# Interface changes in an antibody Fv against ketohydroxyglutarate aldolase

The target is ketohydroxyglutarate aldolase from Rhodococcus.

Target sequence: MIGITVTVDADHLDNIEAVGAALRQRGMRVDQILGTIGIISGAVGDEDRTVLESVPGVQSVETENTIRIPPPDADPQ

Starting Fv, numbered sequentially along each chain: VH: QVQLQQPGAELVKPGASVKLSCKASGYEDTDYSANWVKQRPGQGLEWIGNIFPDLGFINYNERFKSKATLTVDTSSSTAYMQLSSLTSDDSAVYYCARLMNLDTPEGYWGQGTLVTVSA VL: EIVMTQAAPSVPVTPGESVSISCRSSKSLSSLRLVTLLYWFLQRPGQSPQLLIYRDSERTSGVPDRFSGSGSGTAFTLRISRVEAEDVGVYYCLQDDFQPETFGAGTKLELK

Structure prediction before any mutation:
């Protein structure tokens, strides 16, 4: 699993929970939604992150460059 | 607490189109998707597609992409599905459903609309 | 597209028995994800479907604890202990891990 941060554009801040639901349907594990600053944090598996960028309201998808994938039995939270 | 209202039946002629409605009441949250499901008599369930109302984000099952068109009117809390170029294979019950995201344990289904395509 | 297979089209049961209904996916649902979006629905005769289980094993509100879901990867099971007359109907699994969402063909539970 790879940690990611999704930035939501200003036009969708009022819809950020719907953006989060759409991201979950596209395979993202959503850990936290920070509605005031427009950040959705979580993780994704080996799936193409480009699929997440197709969700309306997604401005950017950024990976955590320093994170190592923990062992399969570890809690990534 | 959420109720999804669908008309009970539609009788239509082959080659015509029909627009099915699904009106929500008792619902205040906008983070759900509106889903449409087909069930032919005596058959199983087929997912047609969904729409996220405030995003305009629409997903179709490829099998229904040329048959179904999903829209929503957020001011009336009503989802719509238009079925085009109707044939007898389209005779079925069509359900709308709001399937909750991973954080909410409830699913809500309408009573279904029976579409009968006959000459 | 992910095919969901419910191998038994019907299961006859006597009231009070316990039964299992299986559902298999053509592709692993949980190997690369932290949450499995697998659902179980019951459709009673003449009614719309009712959600019983979400996330593979979580019961929805109001569903008795004699219903339990389990599984991982490609194999999933709905267990019903002490079957009652109200449990009659068709049980469907649904996966939402991959587009399009796909249902199993259903397993009819019949009292006999």
């Amino acid at each position: 699993m790879i940690g990611i941060t999704v930035t939501v554009d200003a036009d969708h801040l009022d819809n950020i929970e719907a953006v989060g639901a759409a991201l979950r349907q596209r395979g993202m594990r959503v850990d936290q939604i920070l509605g005031t600053i427009g950040i959705i944090s979580g993780a994704v598996g080996d799936e193409d992150r480009t699929v997440l960028e197709s969700v309306p309201g997604v401005q950017s998808v950024e990976t955590e460059n320093t994170i190592r994938i923990p062992p399969p039995d570890a809690d990534p939270q | 607490q959420v109720q999804l209202q669908q008309p009970g039946a539609e009788l239509v002629k082959p080659g015509a189109s029909v627009k099915l409605s699904c009106k929500a009441s008792g619902y205040e949250d906008t983070d759900y998707s509106a889903n449409w499901v087909k069930q032919r008599p005596g058959q199983g369930l087929e997912w047609i597609g969904n729409i996220f109302p405030d995003l305009g984000f629409i997903n179709y099952n490829e099998r229904f992409k040329s048959k179904a068109t999903l829209t929503v009117d957020t001011s009336s809390s009503t989802a719509y599905m238009q079925l085009s170029s109707l044939t007898s294979d389209d005779s079925a019950v069509y359900y709308c459903a709001r399937l909750m995201n991973l954080d909410t344990p409830e699913g809500y289904w309408g009573q279904g609309t029976l579409v009968t395509v006959s000459a | 597209e992910i095919v969901m297979t419910q191998a038994a089209p019907s299961v006859p049961v006597t009231p009070g028995e316990s039964v299992s209904i299986s559902c298999r996916s053509s592709k692993s649902l949980s190997s690369l994800r932290l949450v499995t979006l697998l659902y179980w629905f019951l459709q009673r005769p003449g009614q719309s479907p009712q959600l019983l289980i979400y996330r593979d094993s979580e019961r929805t509100s109001g569903v008795p604890d004699r219903f339990s879901g389990s599984g991982s990867g490609t194999a999933f099971t709905l267990r019903i202990s002490r079957v009652e007359a109200e449990d009659v109907g068709v049980y469907y699994c649904l996966q939402d891990d991959f587009q399009p969402e796909t249902f199993g063909a259903g397993t009819k539970l019949e009292l006999k």

All structures and binding outcomes here are predictions from a modeled interface, not measurements.

## CDR-H2 and CDR-L3

Predicted affinity following VH T30D/L55Q/F57L turns out lower than for the starting design. Originally, VH L55 rests on target A18, V19 and P56, VH F57 covers target A22, R26, V55 and P56, and VH T30 only grazes target A18. The mutant cannot be placed reliably. A polar amide and the loss of a ring probably suit this mostly nonpolar patch poorly. The starting design remains the incumbent, the best so far and the parent of the next mutant.

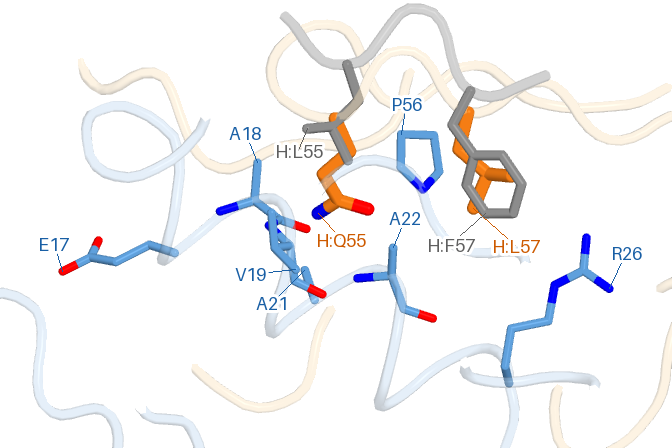
VH L55Q/F57L overlaid on the earlier pose, with old side chains gray, new ones orange and target residues, including A18, V19, A22 and P56, blue. In every panel, a dashed line is a polar contact in that particular model; only those that persist from model to model count as bonds in the text.

When VH D29Y/L55T/L102G and VL L32T are applied, modeled binding weakens. No dependable pose emerges. Of the replaced residues, only VH L55 has substantial contacts, and the shorter, more polar threonine may cover target V19 and P56 less well, although its effect is not isolated.

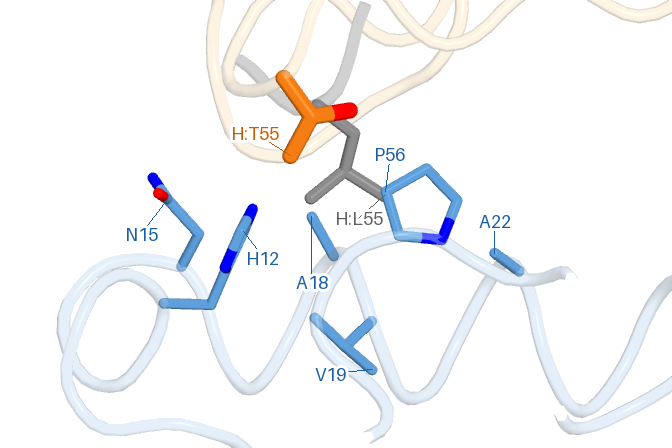
VH L55T overlaid on the earlier pose, near target A18, V19 and P56.

If we introduce VH F57Y and VL F98K/Q99L, we see tighter predicted binding. VH Y57 keeps the contacts of the phenylalanine. In CDR-L3, VL K98 forms a salt bridge with target D48 where the old ring had no steady partner, and VL L99 lies against target Q25 and R26 where glutamine only brushed Q25. The pose shifts, VH F52 loses target Q25, and VL R33 nears the like-charged target R29, but the CDR-L3 gains plausibly outweigh these costs. This mutant becomes the incumbent.

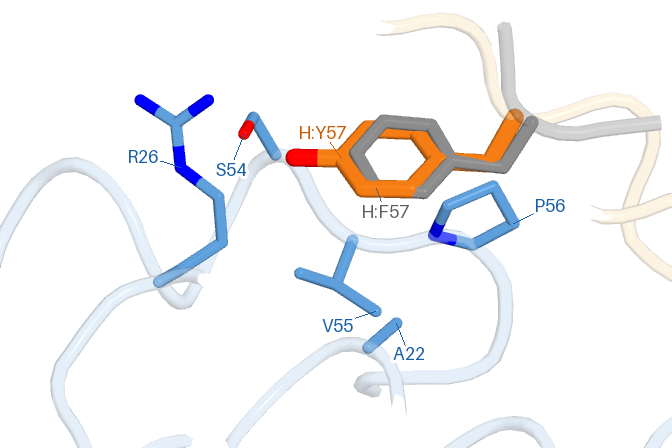
VH F57Y with target A22, R26, V55 and P56.

## CDR-L1 and contacts along the target helix

Computed affinity following VH E28T and VL V35Y/L37F turns out much lower. None of the three original residues touches the target steadily, and the mutant has no reliable pose, so the contacts do not explain the loss.

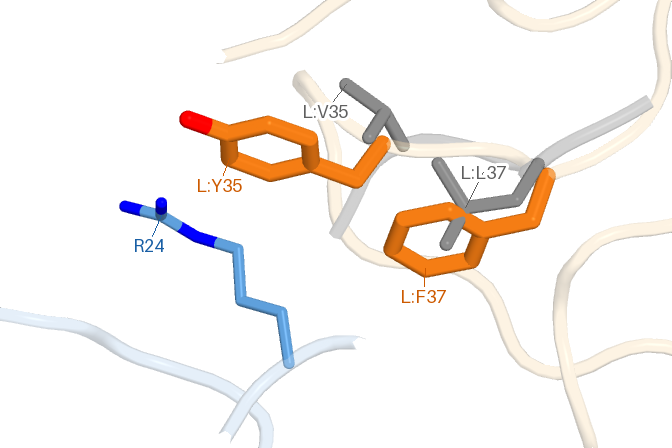
VL V35Y/L37F overlaid on the earlier pose, near target R24.

When VH Y32K/L55V and VL L34E are applied, binding is expected to weaken sharply. In the incumbent, VH Y32 lies along target E17, A18 and A21, while VL L34 has no stable contact. The mutant's placement is uncertain, but removing the ring and shortening VH L55 together could uncover much of the helix face.

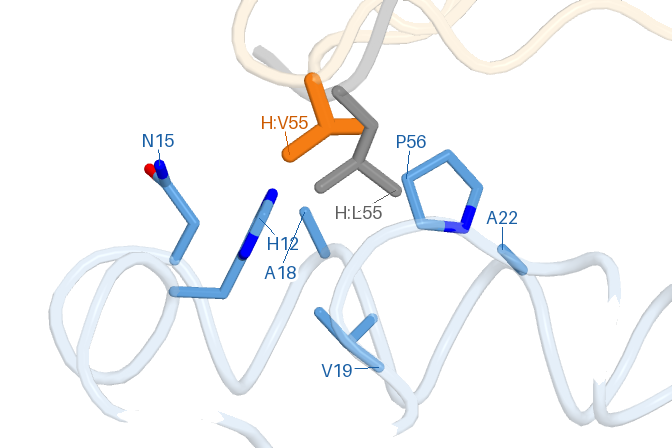
VH L55V overlaid on the earlier pose, near target A18, V19 and P56.

If we introduce VH A34M and VL L34R/V35H/E101V, the prediction is far looser binding. Only VL E101 has a steady contact beforehand, a hydrogen bond to target Q25 that a valine side chain cannot make. That loss may contribute, but without a trustworthy pose the other changes remain suspects too.

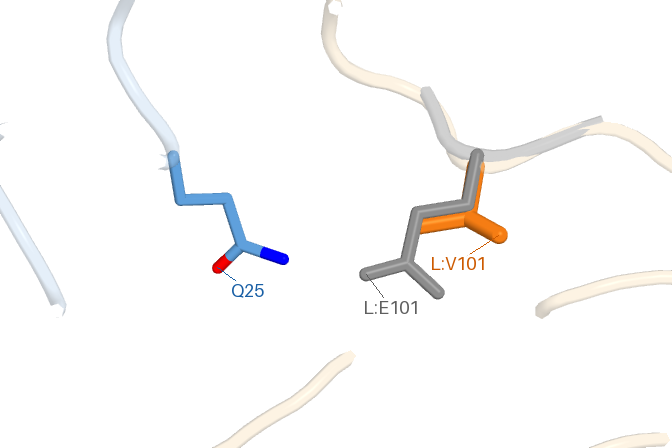
VL E101V overlaid on the earlier pose, near target Q25.

## Around the CDR-H2 patch

Predicted affinity following VH Y57E/G107D and VL L34R turns out much lower. VH Y57, the only one of these residues in steady contact, covers target A22, R26, V55 and P56. No pose is well supported afterward. Although glutamate could in principle pair with target R26, it is probably a poor substitute for a ring on the nonpolar residues.

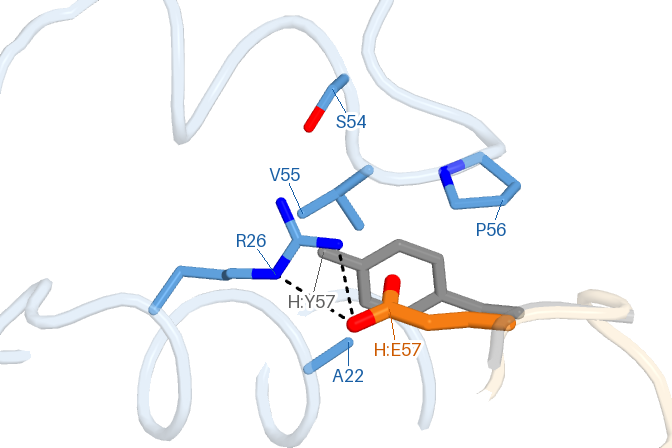
VH Y57E with target A22, R26, V55 and P56.

When VH D54E/L55F and VL L34G are applied, modeled binding weakens greatly. Beforehand, VH D54 just reaches target N15 and VH L55 sits among target A18, V19 and P56. The mutant's arrangement is unresolved. Phenylalanine preserves hydrophobicity but may be too bulky here, which would make shape matter as well as polarity.

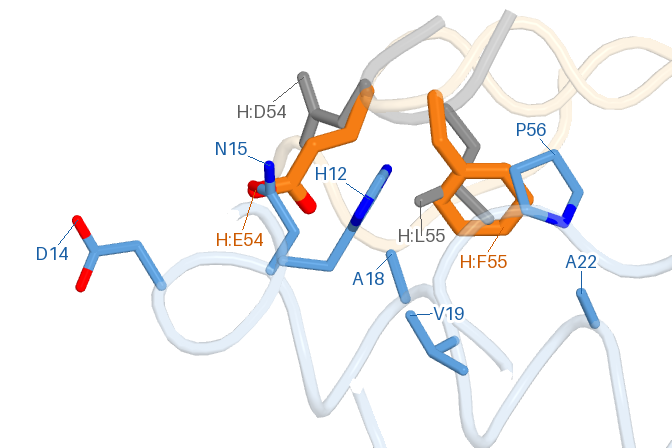
VH D54E/L55F overlaid on the earlier pose, near target N15, A18, V19 and P56.

If we introduce VH F52S/L55N/Y57S and VL L99F, we see far looser predicted binding. Small polar residues replace the main hydrophobic side chains of CDR-H2, including VH F52 on target A21 and A22, while a ring replaces the leucine beside target Q25 and R26. The mutant finds no convincing pose, most likely because so much nonpolar surface is gone.

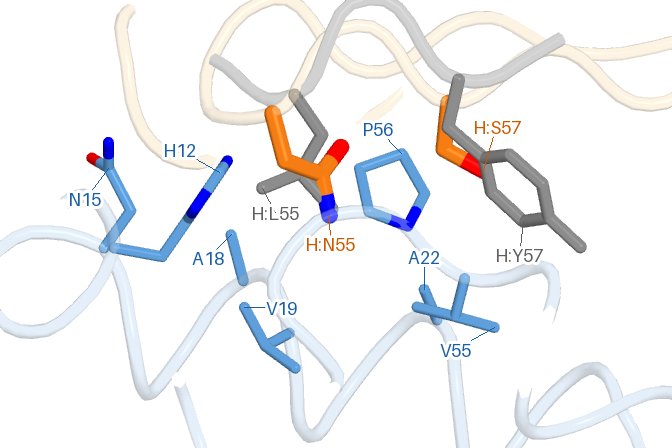
VH L55N/Y57S overlaid on the earlier pose, near target A18, V19, A22, V55 and P56.

Computed affinity following VH F52W/G107D and VL L32D/T60Y turns out lower. VH W52 retains target A21 and A22 and adds packing and a hydrogen bond with target Q25. VL D32 meets target M1 and G45, and VH Y57 gains a hydrogen bond to target S54. The other two positions have no steady contact. These apparent gains do not account for the result, and the incumbent stays.

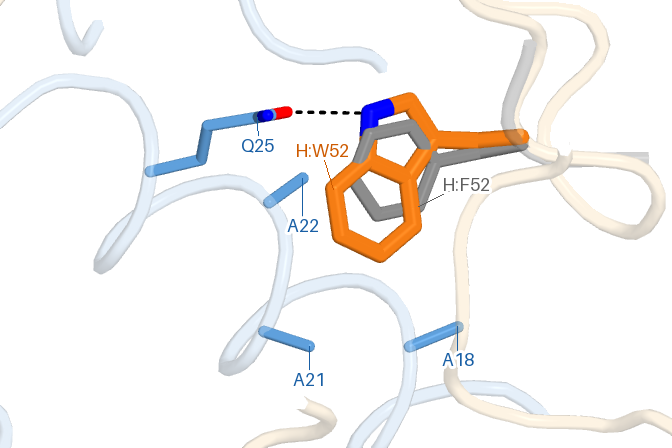
VH F52W with target A18, A21, A22 and Q25.

When VH D54A and VL V35Y/L37F are applied, binding is predicted to strengthen. VH A54 settles against target N15, which aspartate only grazed, and VL F37 reaches target R24, whose long, cationic side chain suits an aromatic neighbor. VL Y35 has no steady partner. Elsewhere, VH D31 gains contact with target A18 and VH Y57 loses its packing against target R26. The same VL pair fared badly alongside VH E28T, so the accompanying VH change appears to decide the difference. All three changes are carried forward.

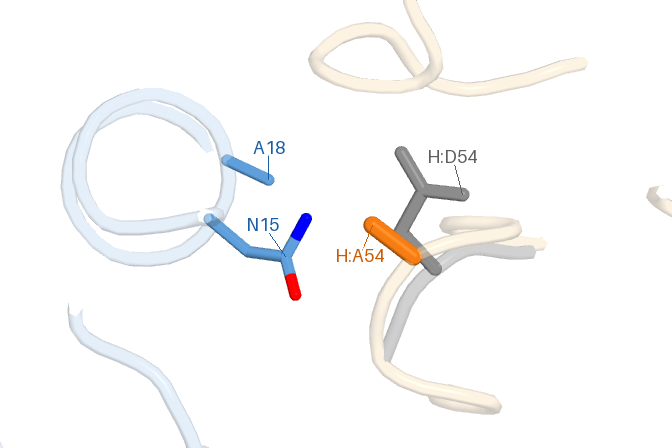
VH D54A with target N15 and A18.

## CDR-H3 and the loops around target R24 and Q25

If we introduce VH M100P/T104I and VL L29F/D97L, the modeled result is tighter binding. The new residues touch little: VH P100 skims target R24, and VL L97 skims target R24 and Q25. However, the unchanged VH N101 now lies against target A21 and hydrogen-bonds to its backbone and to target R24. VH D31 also escapes the like charge of target E17, while VL L32 loses target R29. Proline may hold CDR-H3 in a favorable shape, though no mutant tests it alone. This design is the new incumbent.

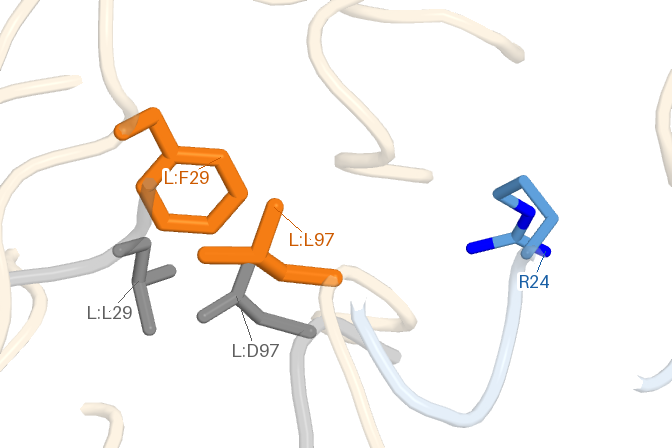
VL L29F/D97L with target R24.

Predicted affinity following VH N50D/N101D and VL L34D/Y39D turns out lower. VH D50 keeps the hydrogen bond to target Q25. VH D101 gains a salt bridge with target R24 but loses the bond to the target A21 backbone, plausibly because aspartate lacks the amide's hydrogen donor. VL D34 trades packing against target R29 for proximity to the like-charged target D31, and VL D39 loses a faint contact with target R24. VH F52 and N59 gain contacts with target Q25 as VL D96 loses them. The salt bridge apparently does not repay these disruptions.

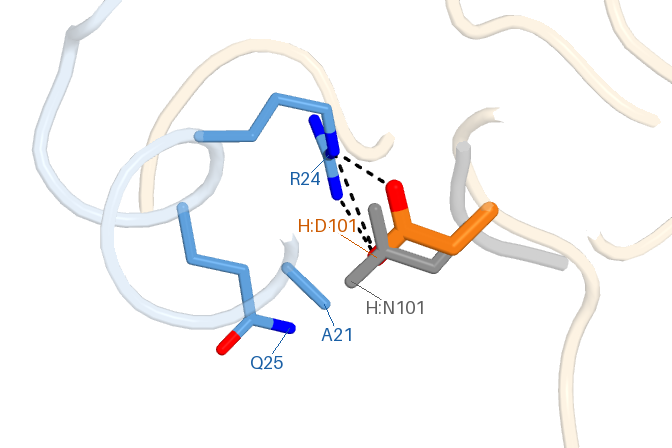
VH N101D with target A21, R24 and Q25.

When VH E28T/L99G and VL E58T are applied, binding is expected to weaken. None of these positions contacts the target steadily before or after, yet VH N101 loses its hold on target A21 and R24. A flexible glycine at VH 99 may loosen CDR-H3, again suggesting that loop shape matters.

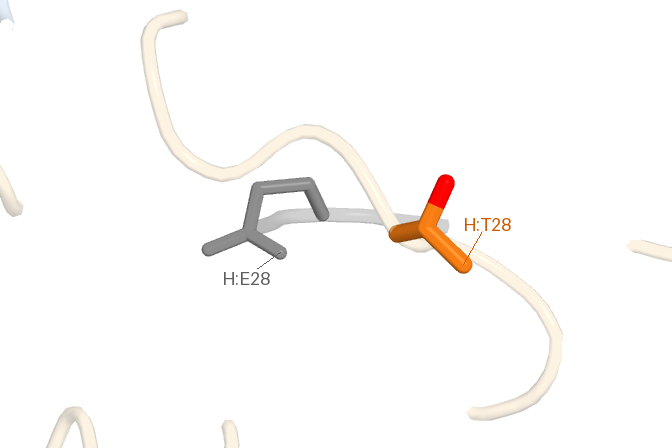
VH E28T, with no target residue near enough to be drawn.

If we introduce VH F52W and VL E58T/E101V, we see much looser predicted binding. The pose moves, and VH W52 meets target Q25 instead of A21 and A22. VL V101 loses the hydrogen bond to target Q25, while VL T58 stays out of contact. Also lost are the bond from VH N101 to the target A21 backbone, the contact of VH L102 with target V30, and the salt bridge from VL K27 to target E47. Each change has appeared in an earlier losing mutant, but never alone.

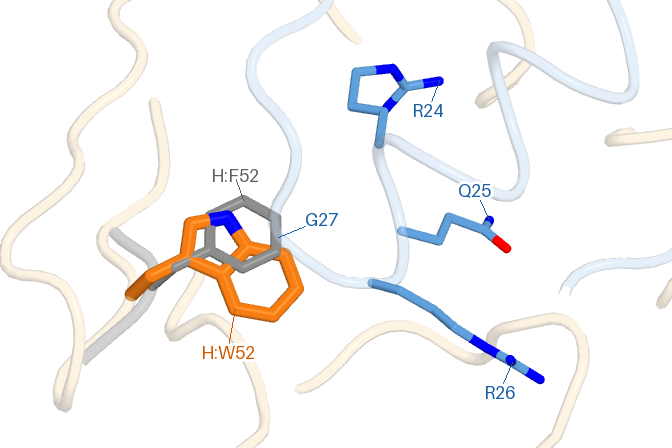
VH F52W, with the earlier binder overlaid on the new pose, near target R24, Q25, R26 and G27.

Computed affinity following VH L102M and VL F37Q/K98H turns out much lower. VH L102 spans target G20, A21, R24 and V30, whereas methionine only brushes R24. VL Q37 loses the ring's contact with target R24. VL K98 forms salt bridges with target E47 and D48, whereas the shorter, mostly neutral histidine scarcely reaches E47. The pose changes, and VH N59 and N101 lose their bonds to target R26 and A21, respectively. Several anchors seem to fail together.

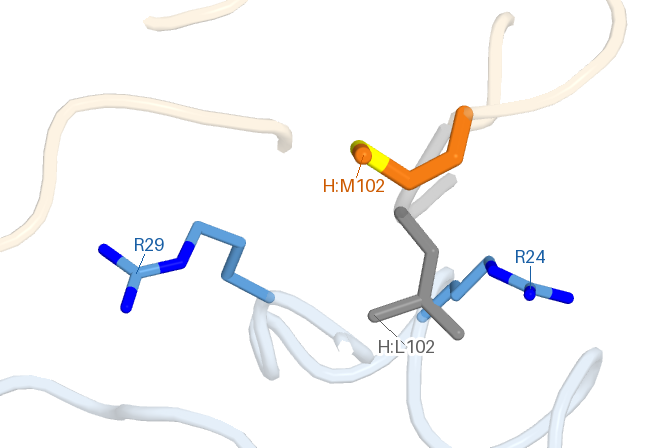
VH L102M, with the earlier binder overlaid on the new pose, near target R24 and R29.

## The whole interface

The best design carries VH D54A/F57Y/M100P/T104I and VL L29F/V35Y/L37F/D97L/F98K/Q99L. It is predicted to bind far better than the starting Fv, with a confidently modeled interface.

Final sequence: VH: QVQLQQPGAELVKPGASVKLSCKASGYEDTDYSANWVKQRPGQGLEWIGNIFPALGYINYNERFKSKATLTVDTSSSTAYMQLSSLTSDDSAVYYCARLPNLDIPEGYWGQGTLVTVSA VL: EIVMTQAAPSVPVTPGESVSISCRSSKSFSSLRLYTFLYWFLQRPGQSPQLLIYRDSERTSGVPDRFSGSGSGTAFTLRISRVEAEDVGVYYCLQDLKLPETFGAGTKLELK

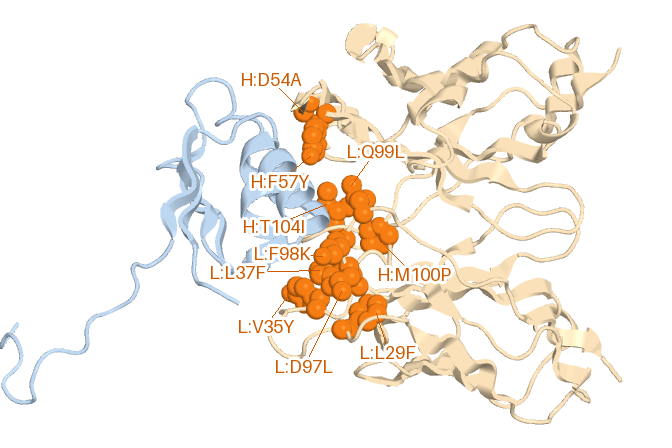
The final complex, with the target pale blue, the binder pale orange and side chains that differ from the start as orange spheres.

The predictions favor hydrophobic cover from CDR-H2 over target A18, V19, A21, A22, V55 and P56: phenylalanine at VH 52, leucine at VH 55 and an aromatic ring at VH 57. Alongside, the small VH A54 meets target N15, and VH Y57 and N59 hydrogen-bond to target R26.

Around target R24 and Q25, they favor packing combined with well-placed polar groups. Target R24 is flanked by the nonpolar VH L102 and VL F37 and bonded by the VH N101 amide and the acidic VL D96. Target Q25 hydrogen-bonds with VH N50, VL D96, VL E101 and the backbone of VL L99. The acidic target E47 and D48 are best met by positive side chains, here VL K27 and K98.

The predictions disfavor polar or resized replacements for VH L55, loss of the ring at VH 57, tryptophan at VH 52, valine at VL 101, an acid near target D31 and glycine at the base of CDR-H3. Because every mutant combines several changes, these preferences for individual positions remain inferences.